# Editing a nanobody against a probable phosphoglycerate mutase

The starting design was a 118-residue nanobody that sat against a probable phosphoglycerate mutase from Paracoccaceae, using all three CDRs and part of its framework.

Target: MAFEHPFYFLRHGRTEWNAKGVTQGQLDVKLDAVGYAQAMRAAEVMRDQPVSHIVASPLARARETAEILADAKGLKVILDDGLKECHLGEHQGKPHGPWLMEYWRGAYAPPGGETFAEFAARAWEAMKRAVARGPNTLIVAHGGLWLAAQTRVKVDPPLRRVPNALPLRVMPAADVWRHRALDKQRAAELLDDAGAPPV

Starting nanobody: QVQLVQSGGGLVQAGGSLRLSCAASVRILSFYIMGWYRQAPGKQRELVADIFKWGNTYYADSGKGRFTISRDNAKNTVYLQMNRLKPEDTAVYYCHAPKFVGGDDSAWGQGTQVTVSS

The two are predicted to dock like this:
């Protein structure tokens, strides 16, 4: 199940609901002002990276982030529905809760939403399609997809949750994804695995 | 159909130890994670500990430092070692494996009573 090519992974910039701890799922929440600034910084950080394709979630927060990078690179954004965040059903629009810890462990699924297994399967196939385009594809998506990948690969160093708009270089080898932050000023955010629960 | 068969448990005095076992009918590395949950009378079920297929573990605050999750892949068994038990650890303990391959729901063990007397 290994990916054949190195790639870039970028979680969308911040939204107001990220700042408030509100469950987004597939609700089409847009970037806030900080999120736009984060995406602009990510574009600057990635200026010299040889990105060949940009493949993004169609949800506004991810699409808007991808469009900023695409403009800077002179590329078009390719949308893939399989890159959408998990659908969290009746909990969407409500505060985060203890149920999230059970969700990604497969012990609970919100009514009207995807199970974590269903989400993980479609997310994996979408990321595989994106990376199959070549060795320098940029995936712009959500924090849940990083967790979903970990049902199939070990991430090294350990990283449960990717920060908003921190570009990662990902180097797959067998069932391991080695990764590094491209923004040197933000690299310490990955060494401190004190991040919040997923999305 | 995946079956999880639990053993261990019982009555123990405060300060004592117990080891719970959960034997799976399939290879435990078929699951990306396996875990132990507990439910005390009148309370909601809560996560106690889990072990990821890649070896990393998580412990809820209630048992951190006292409980250890481990596994024996050759025996398809996951263990929960519980030390320095307290009366508030009294609960029914369940092991869990998520559905990941195939069409069935996640699997739960039958439950094991742990009672810690003062």
């Amino acid at each position: 199940m290994a990916f054949e090519h190195p790639f870039y992974f970028l979680r969308h910039g911040r939204t107001e609901w990220n700042a408030k701890g509100v469950t987004q799922g597939q609700l089409d929440v847009k970037l806030d002002a900080v999120g736009y600034a984060q995406a602009m910084r990510a574009a600057e950080v990635m200026r010299d990276q040889p990105v060949s394709h940009i493949v993004a979630s169609p949800l506004a927060r991810a699409r808007e982030t991808a469009e900023i990078l695409a403009d800077a690179k002179g590329l078009k954004v390719i949308l893939d529905d399989g890159l959408k965040e998990c659908h969290l059903g009746e909990h969407q629009g409500k505060p985060h809760g203890p149920w999230l810890m059970e969700y990604w462990r497969g012990a609970y699924a919100p009514p009207g939403g995807e199970t974590f297994a269903e989400f993980a399967a479609r997310a994996w196939e979408a990321m595989k399609r994106a990376v199959a385009r070549g060795p320098n594809t940029l995936i712009v998506a959500h924090g849940g997809l990083w967790l979903a990948a970990q049902t199939r690969v070990k991430v090294d160093p350990p990283l449960r949750r990717v920060p908003n708009a921190l570009p990662l270089r990902v180097m797959p080898a067998a069932d391991v994804w080695r990764h590094r932050a491209l923004d040197k000023q933000r690299a310490a955010e990955l060494l401190d695995d004190a991040g919040a629960p997923p999305v | 159909q995946v079956q999880l068969v639990q053993s261990g448990g019982g009555l123990v005095q405060a300060g004592g130890s117990l080891r719970l076992s959960c034997a799976a009918s399939v290879r435990i590395l078929s699951f990306y994670i396996m875990g132990w949950y507990r439910q005390a009378p009148g309370k909601q079920r809560e996560l106690v500990a889990d072990i990821f297929k890649w070896g990393n573990t998580y412990y809820a605050d209630s048992g951190k430092g006292r409980f250890t999750i481990s596994r024996d892949n050759a025996k398809n068994t996951v263990y929960l070692q519980m030390n320095r038990l307290k009366p508030e650890d009294t609960a029914v303990y369940y092991c869990h494996a998520p559905k990941f391959v195939g069409g069935d729901d996640s699997a739960w063990g039958q439950g094991t009573q742990v009672t810690v007397s003062s």

All structures and binding effects here were computed, not measured. Numbering is sequential along each chain and follows no antibody scheme.

The binder's Ile33, Leu47 and Asp50 gathered around target Arg105, while framework Tyr37 and Arg45 met target Glu102. Binder Tyr32 rested on target Phe116 and Thr151, and binder Trp54 lay along target residues 150–154. CDR3 touched the target loop at Gly106 and Ala107. Each candidate was compared with the template, meaning the best design so far.

## 1. Trp54Tyr

Trp54Tyr, in CDR2, was predicted to be severely damaging. The tryptophan had hydrogen-bonded to the backbone of target Gln150 and covered Arg152, Val153, Lys154 and Asp175. The candidate could not be placed reliably, perhaps because the smaller ring could not supply both that bond and that coverage.

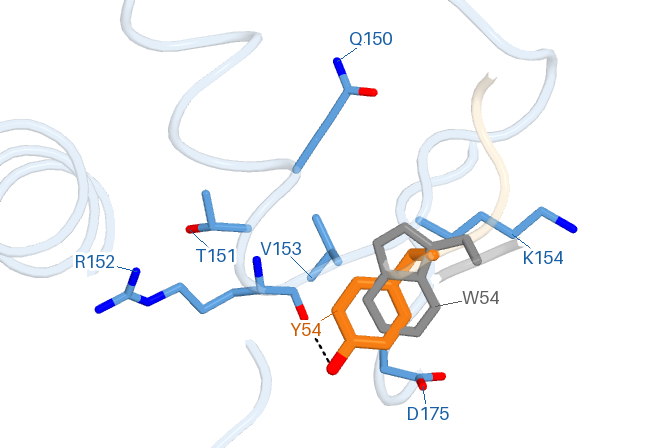
Trp54Tyr near target Gln150 to Lys154, with the old side chain gray, the new one orange and target residues blue. Here and below, any dashes link polar atoms that lie close in one sampled model; a bond that most other predictions lack is treated as absent in the text.

## 2. Tyr32His

With Tyr32His in CDR1, predicted affinity decreased sharply. Tyrosine had bonded to the backbone of target Trp104 and touched Arg105, Phe116 and Thr151. No dependable binding arrangement emerged, suggesting histidine was too small or polar for this patch.

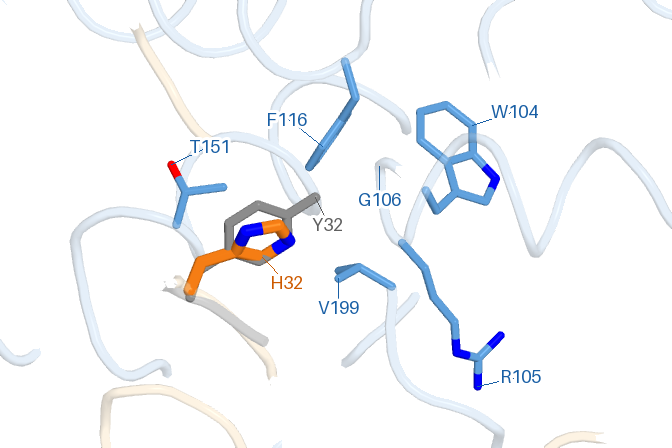
Tyr32His beside target Trp104, Arg105, Phe116 and Thr151.

## 3. Asp50Thr/Phe52Gln/Lys53Gln

Asp50Thr/Phe52Gln/Lys53Gln was predicted to bind far worse, and its placement was uncertain. Asp50 had formed a salt bridge with target Arg105, whereas the other two lacked lasting contacts. The lost charge was a plausible cause, but the edits were not separated.

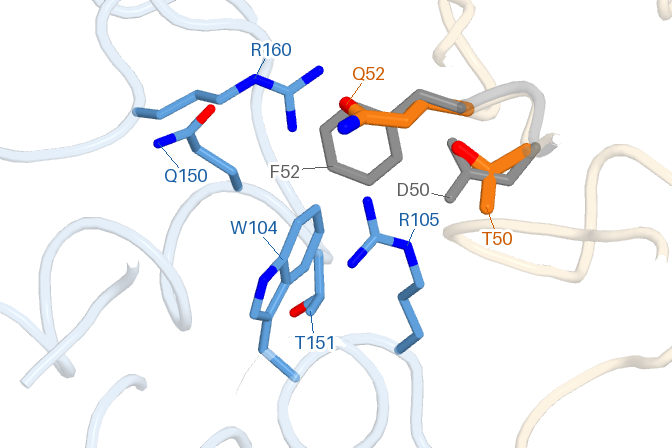
Phe52Gln and Asp50Thr laid onto the earlier pose, near target Arg105, Gln150 and Arg160.

## 4. Ile33Tyr

Ile33Tyr made the nanobody much less likely to bind, by the model. This CDR1 isoleucine had leaned against target Arg105. The candidate found no convincing position, possibly because a large ring crowded the residues surrounding that arginine.

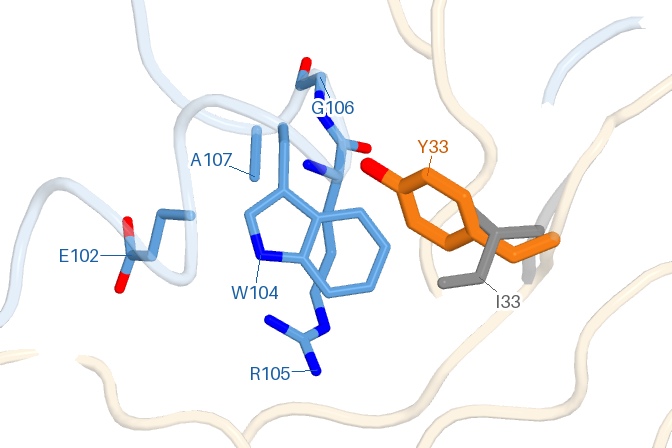
Ile33Tyr laid onto the earlier pose, near target Glu102, Trp104 and Arg105.

## 5. Phe52Thr

Phe52Thr, in CDR2, was predicted to be advantageous and gave a new template. Phenylalanine had held no consistent contact, and threonine only grazed target Arg160. Binder Tyr58 gained target Gly195, Trp54 traded its Gln150 hydrogen bond for packing and lost Asp175, and Tyr32 left target Arg105. Removing bulk may have let CDR2 settle, although these mixed changes offered no clear explanation.

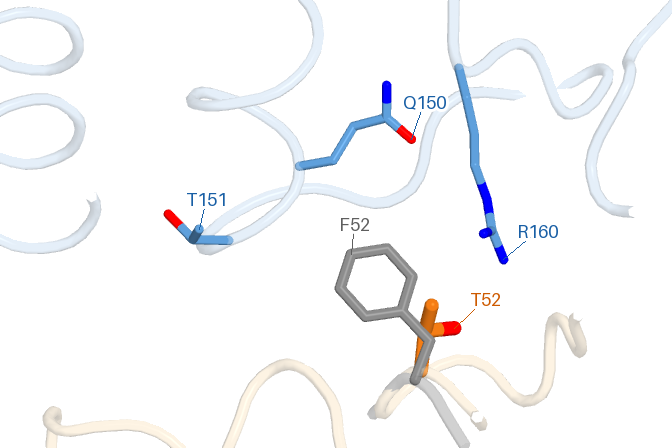
Phe52Thr with target Gln150, Thr151 and Arg160.

## 6. Thr52Tyr

The modelled interface deteriorated badly with Thr52Tyr. Threonine had sat just within reach of target Arg160, while tyrosine left the complex without a trustworthy arrangement. Together with candidate 5, this suggested that a rigid aromatic ring fitted poorly here.

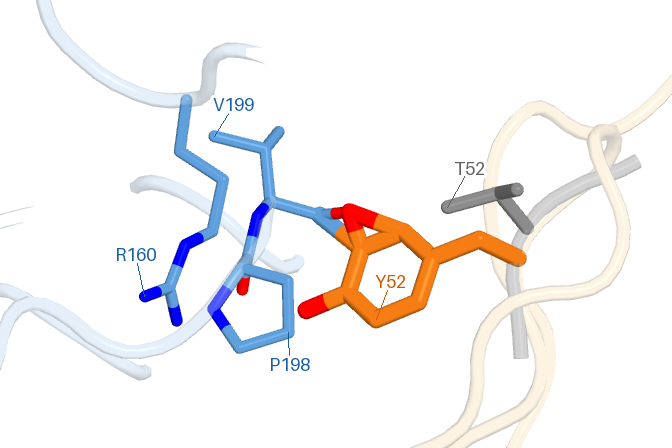
Thr52Tyr with target Arg160, Pro198 and Val199.

## 7. Tyr32Trp/Tyr58Asp/His96Tyr

Tyr32Trp/Tyr58Asp/His96Tyr was predicted to be highly damaging. Trp32 kept the backbone bond to target Trp104 and added Leu147 and Gln150, while Tyr96 stayed on target Ala107. Asp58 gained a salt bridge to target Arg160 but surrendered tyrosine's broad contact with Met101 and Ala194 to Pro197. New hydrogen bonds appeared elsewhere, yet binder Arg45 lost its bridge to target Glu102. This candidate alone could not pin the result on one edit.

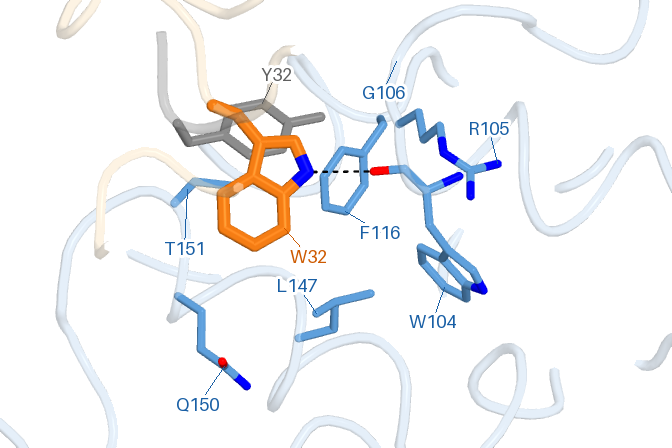
Tyr32Trp among target Trp104, Phe116, Leu147 and Gln150.

## 8. Tyr32Trp

With Tyr32Trp alone, predicted affinity increased, and the edit joined Thr52 in the template. Tryptophan gave up the bond to target Trp104 but reached Leu147 alongside Phe116 and Thr151, so hydrophobic coverage apparently mattered more. Candidate 7's decline therefore probably involved Tyr58Asp, His96Tyr or both.

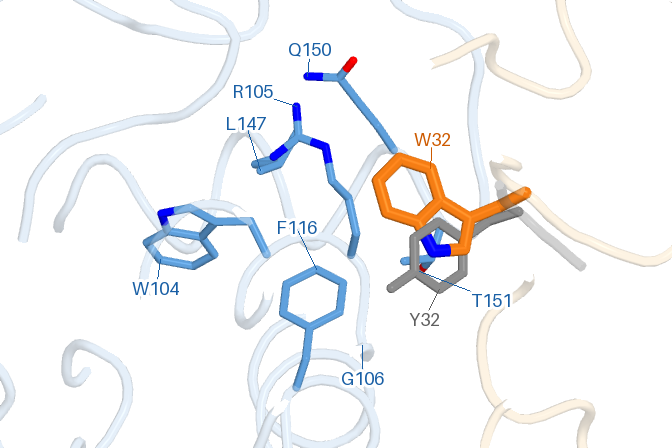
Tyr32Trp with target Trp104, Phe116, Leu147 and Thr151.

## 9. Thr52Met/Asp105Thr/Ser106Gly

Thr52Met/Asp105Thr/Ser106Gly was predicted to bind better, and all three edits were carried forward. Long, flexible Met52 lay against target Gln150 and Arg160. In CDR3, Thr105 met target Ala107, Tyr108 and Ala109, where aspartate had made no lasting contact. Binder Gly106, like the serine before it, only skimmed that loop.

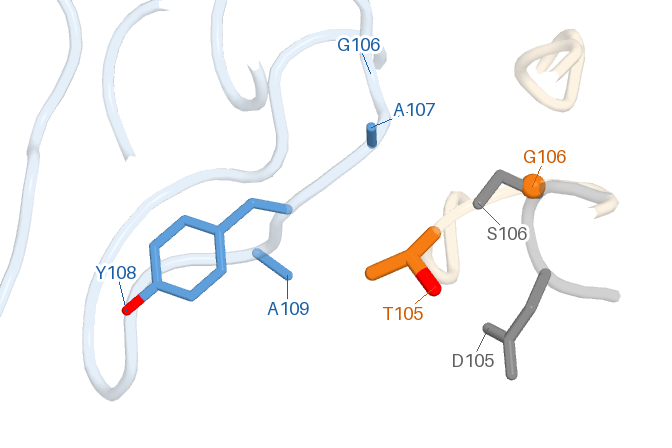
Asp105Thr and Ser106Gly near target Gly106 to Ala109, with the old binder laid onto the new pose.

## 10. Thr105Asp

The reversion Thr105Asp was predicted to be tolerated, with little change, and the template kept threonine. Contact with target Ala107 to Ala109 vanished at no evident cost. Candidate 9's gain thus more likely came from Thr52Met, Ser106Gly or the pair.

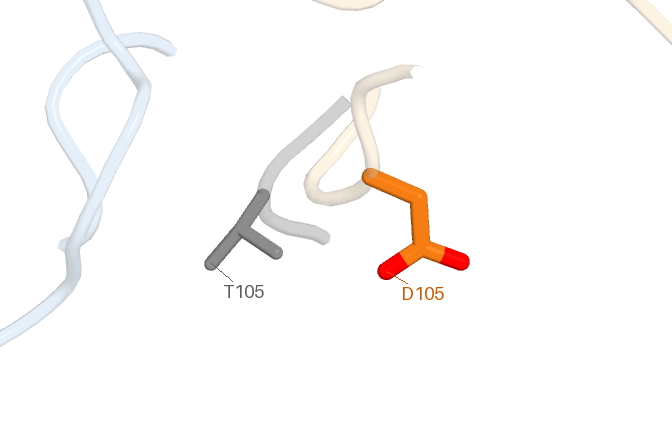
Thr105Asp with the old binder laid onto the new pose and no target residue near enough to draw.

## 11. Asn56Phe

Predicted affinity decreased steeply with Asn56Phe in CDR2. Asparagine had rested on target Pro158, whereas phenylalanine lay against Arg160. Binder Asp50 lost the salt bridge it made to Arg160 in the template, Met52 left target Gln150, and Tyr58 left target Ala194. The ring probably disturbed the arrangement around that arginine.

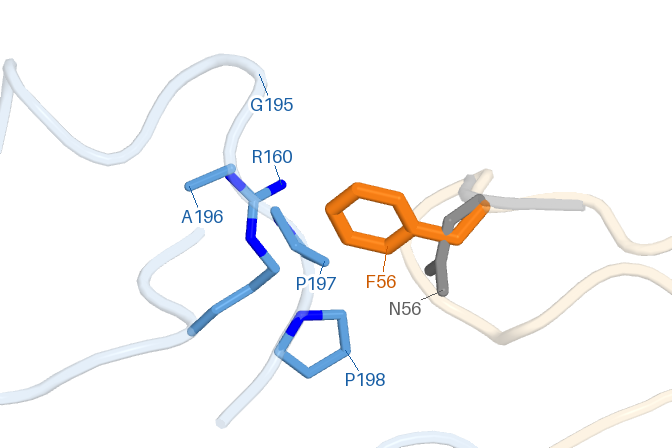
Asn56Phe near target Arg160 and Gly195 to Pro198, with the old binder laid onto the new pose.

## 12. Trp32Tyr/Met52Phe/Asp104Gly

By the model, Trp32Tyr/Met52Phe/Asp104Gly was far less likely to bind. Tyr32 recovered the backbone bond to target Trp104, Phe52 touched target Arg160 but not Gln150, and binder position 104 remained peripheral. The framework gained contacts with target Ala107, while Leu47 and Asn56 parted from target Met101 and Pro158, respectively. The result agreed with earlier preferences at positions 32 and 52 without isolating either.

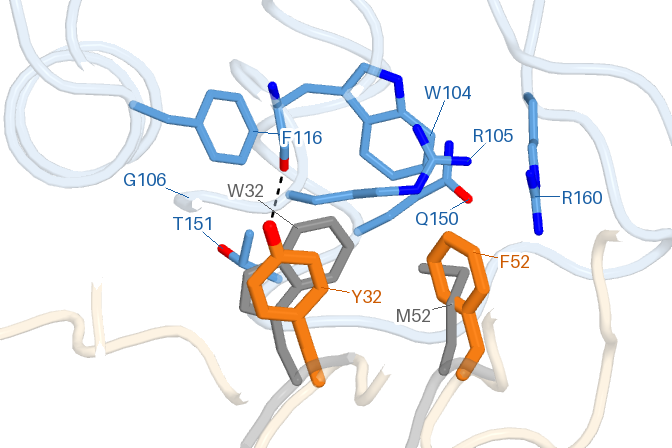
Trp32Tyr and Met52Phe with target Trp104, Phe116, Gln150 and Arg160.

## 13. Asp50Thr

Asp50Thr alone made the modelled interface deteriorate greatly. Salt bridges to target Arg105 and Arg160 gave way to a backbone hydrogen bond with the target's terminal Val199. Binder Arg45 also lost its bridge to target Glu102. A neutral hydroxyl apparently could not replace a negative charge between two arginines.

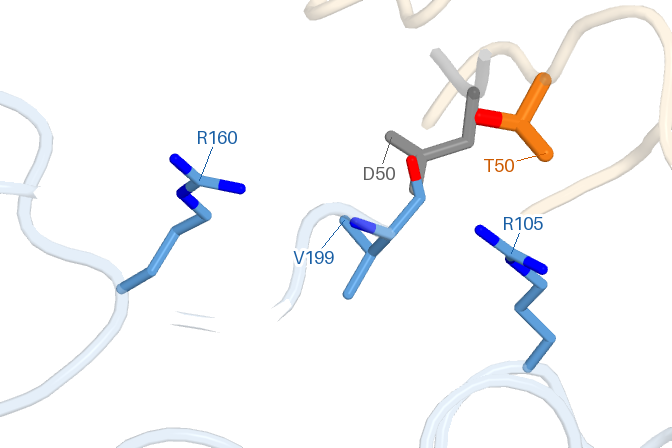
Asp50Thr with target Arg105, Arg160 and Val199.

## 14. Thr105Val

Thr105Val left predicted affinity essentially unchanged and was not adopted. Valine, similar to threonine in shape, kept the contacts with target Ala107, Tyr108 and Ala109, so the hydroxyl seemed dispensable.

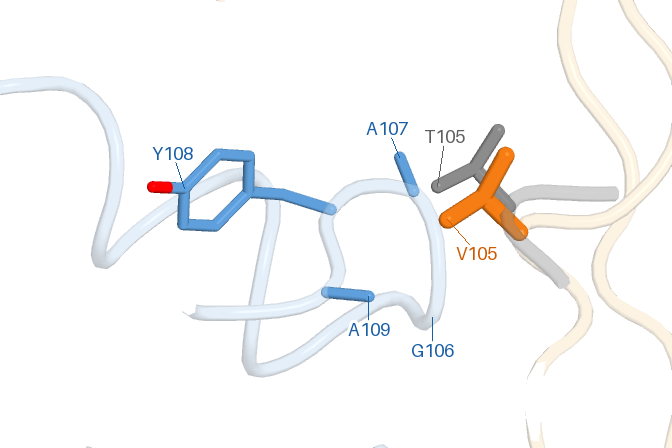
Thr105Val beside target Gly106 to Ala109.

## 15. Phe100Asp

Phe100Asp, in CDR3, was predicted to be tolerated without benefit, so the template stood. Both side chains merely brushed target Ala117, which probably explained why such different chemistry mattered so little.

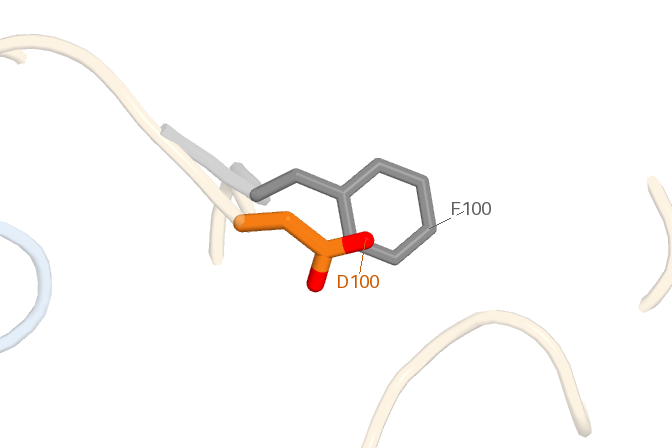
Phe100Asp, with no target residue near enough to draw.

## The final design and what the predictions favor

Candidate 9 was the best overall. It carried Tyr32Trp/Phe52Met/Asp105Thr/Ser106Gly and was predicted to bind far better than the start, with a confidently modelled interface.

Final nanobody: QVQLVQSGGGLVQAGGSLRLSCAASVRILSFWIMGWYRQAPGKQRELVADIMKWGNTYYADSGKGRFTISRDNAKNTVYLQMNRLKPEDTAVYYCHAPKFVGGDTGAWGQGTQVTVSS

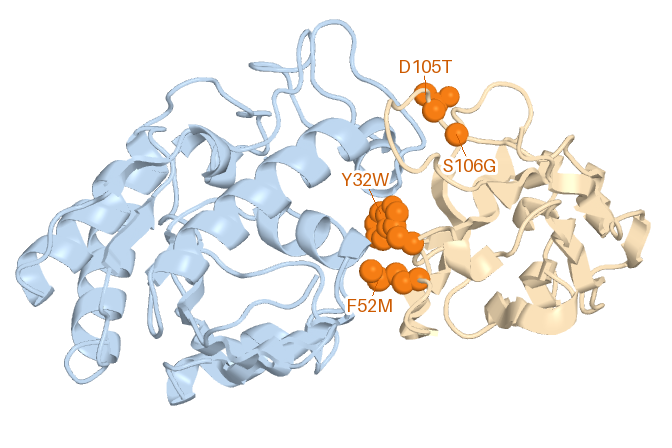
The final complex, with the target pale blue, the binder pale orange and side chains that differ from the start as orange spheres.

The predictions favor a binder with a negative charge at position 50, between target Arg105 and Arg160, and two tryptophans: Trp32 on target Phe116 and Thr151, and Trp54 along target residues 150–154, where it also bonds to the backbone. Position 52 appears to suit threonine or methionine, although methionine was only introduced alongside other edits. Ile33 and Asn56 are best retained, as is Tyr58 on less direct evidence.

Binder positions 100 and 105 look permissive. The changes the predictions warn against are smaller rings at 32 or 54, loss of the charge at 50, and aromatic bulk at 33, 52 or 56, close to the target's two arginines.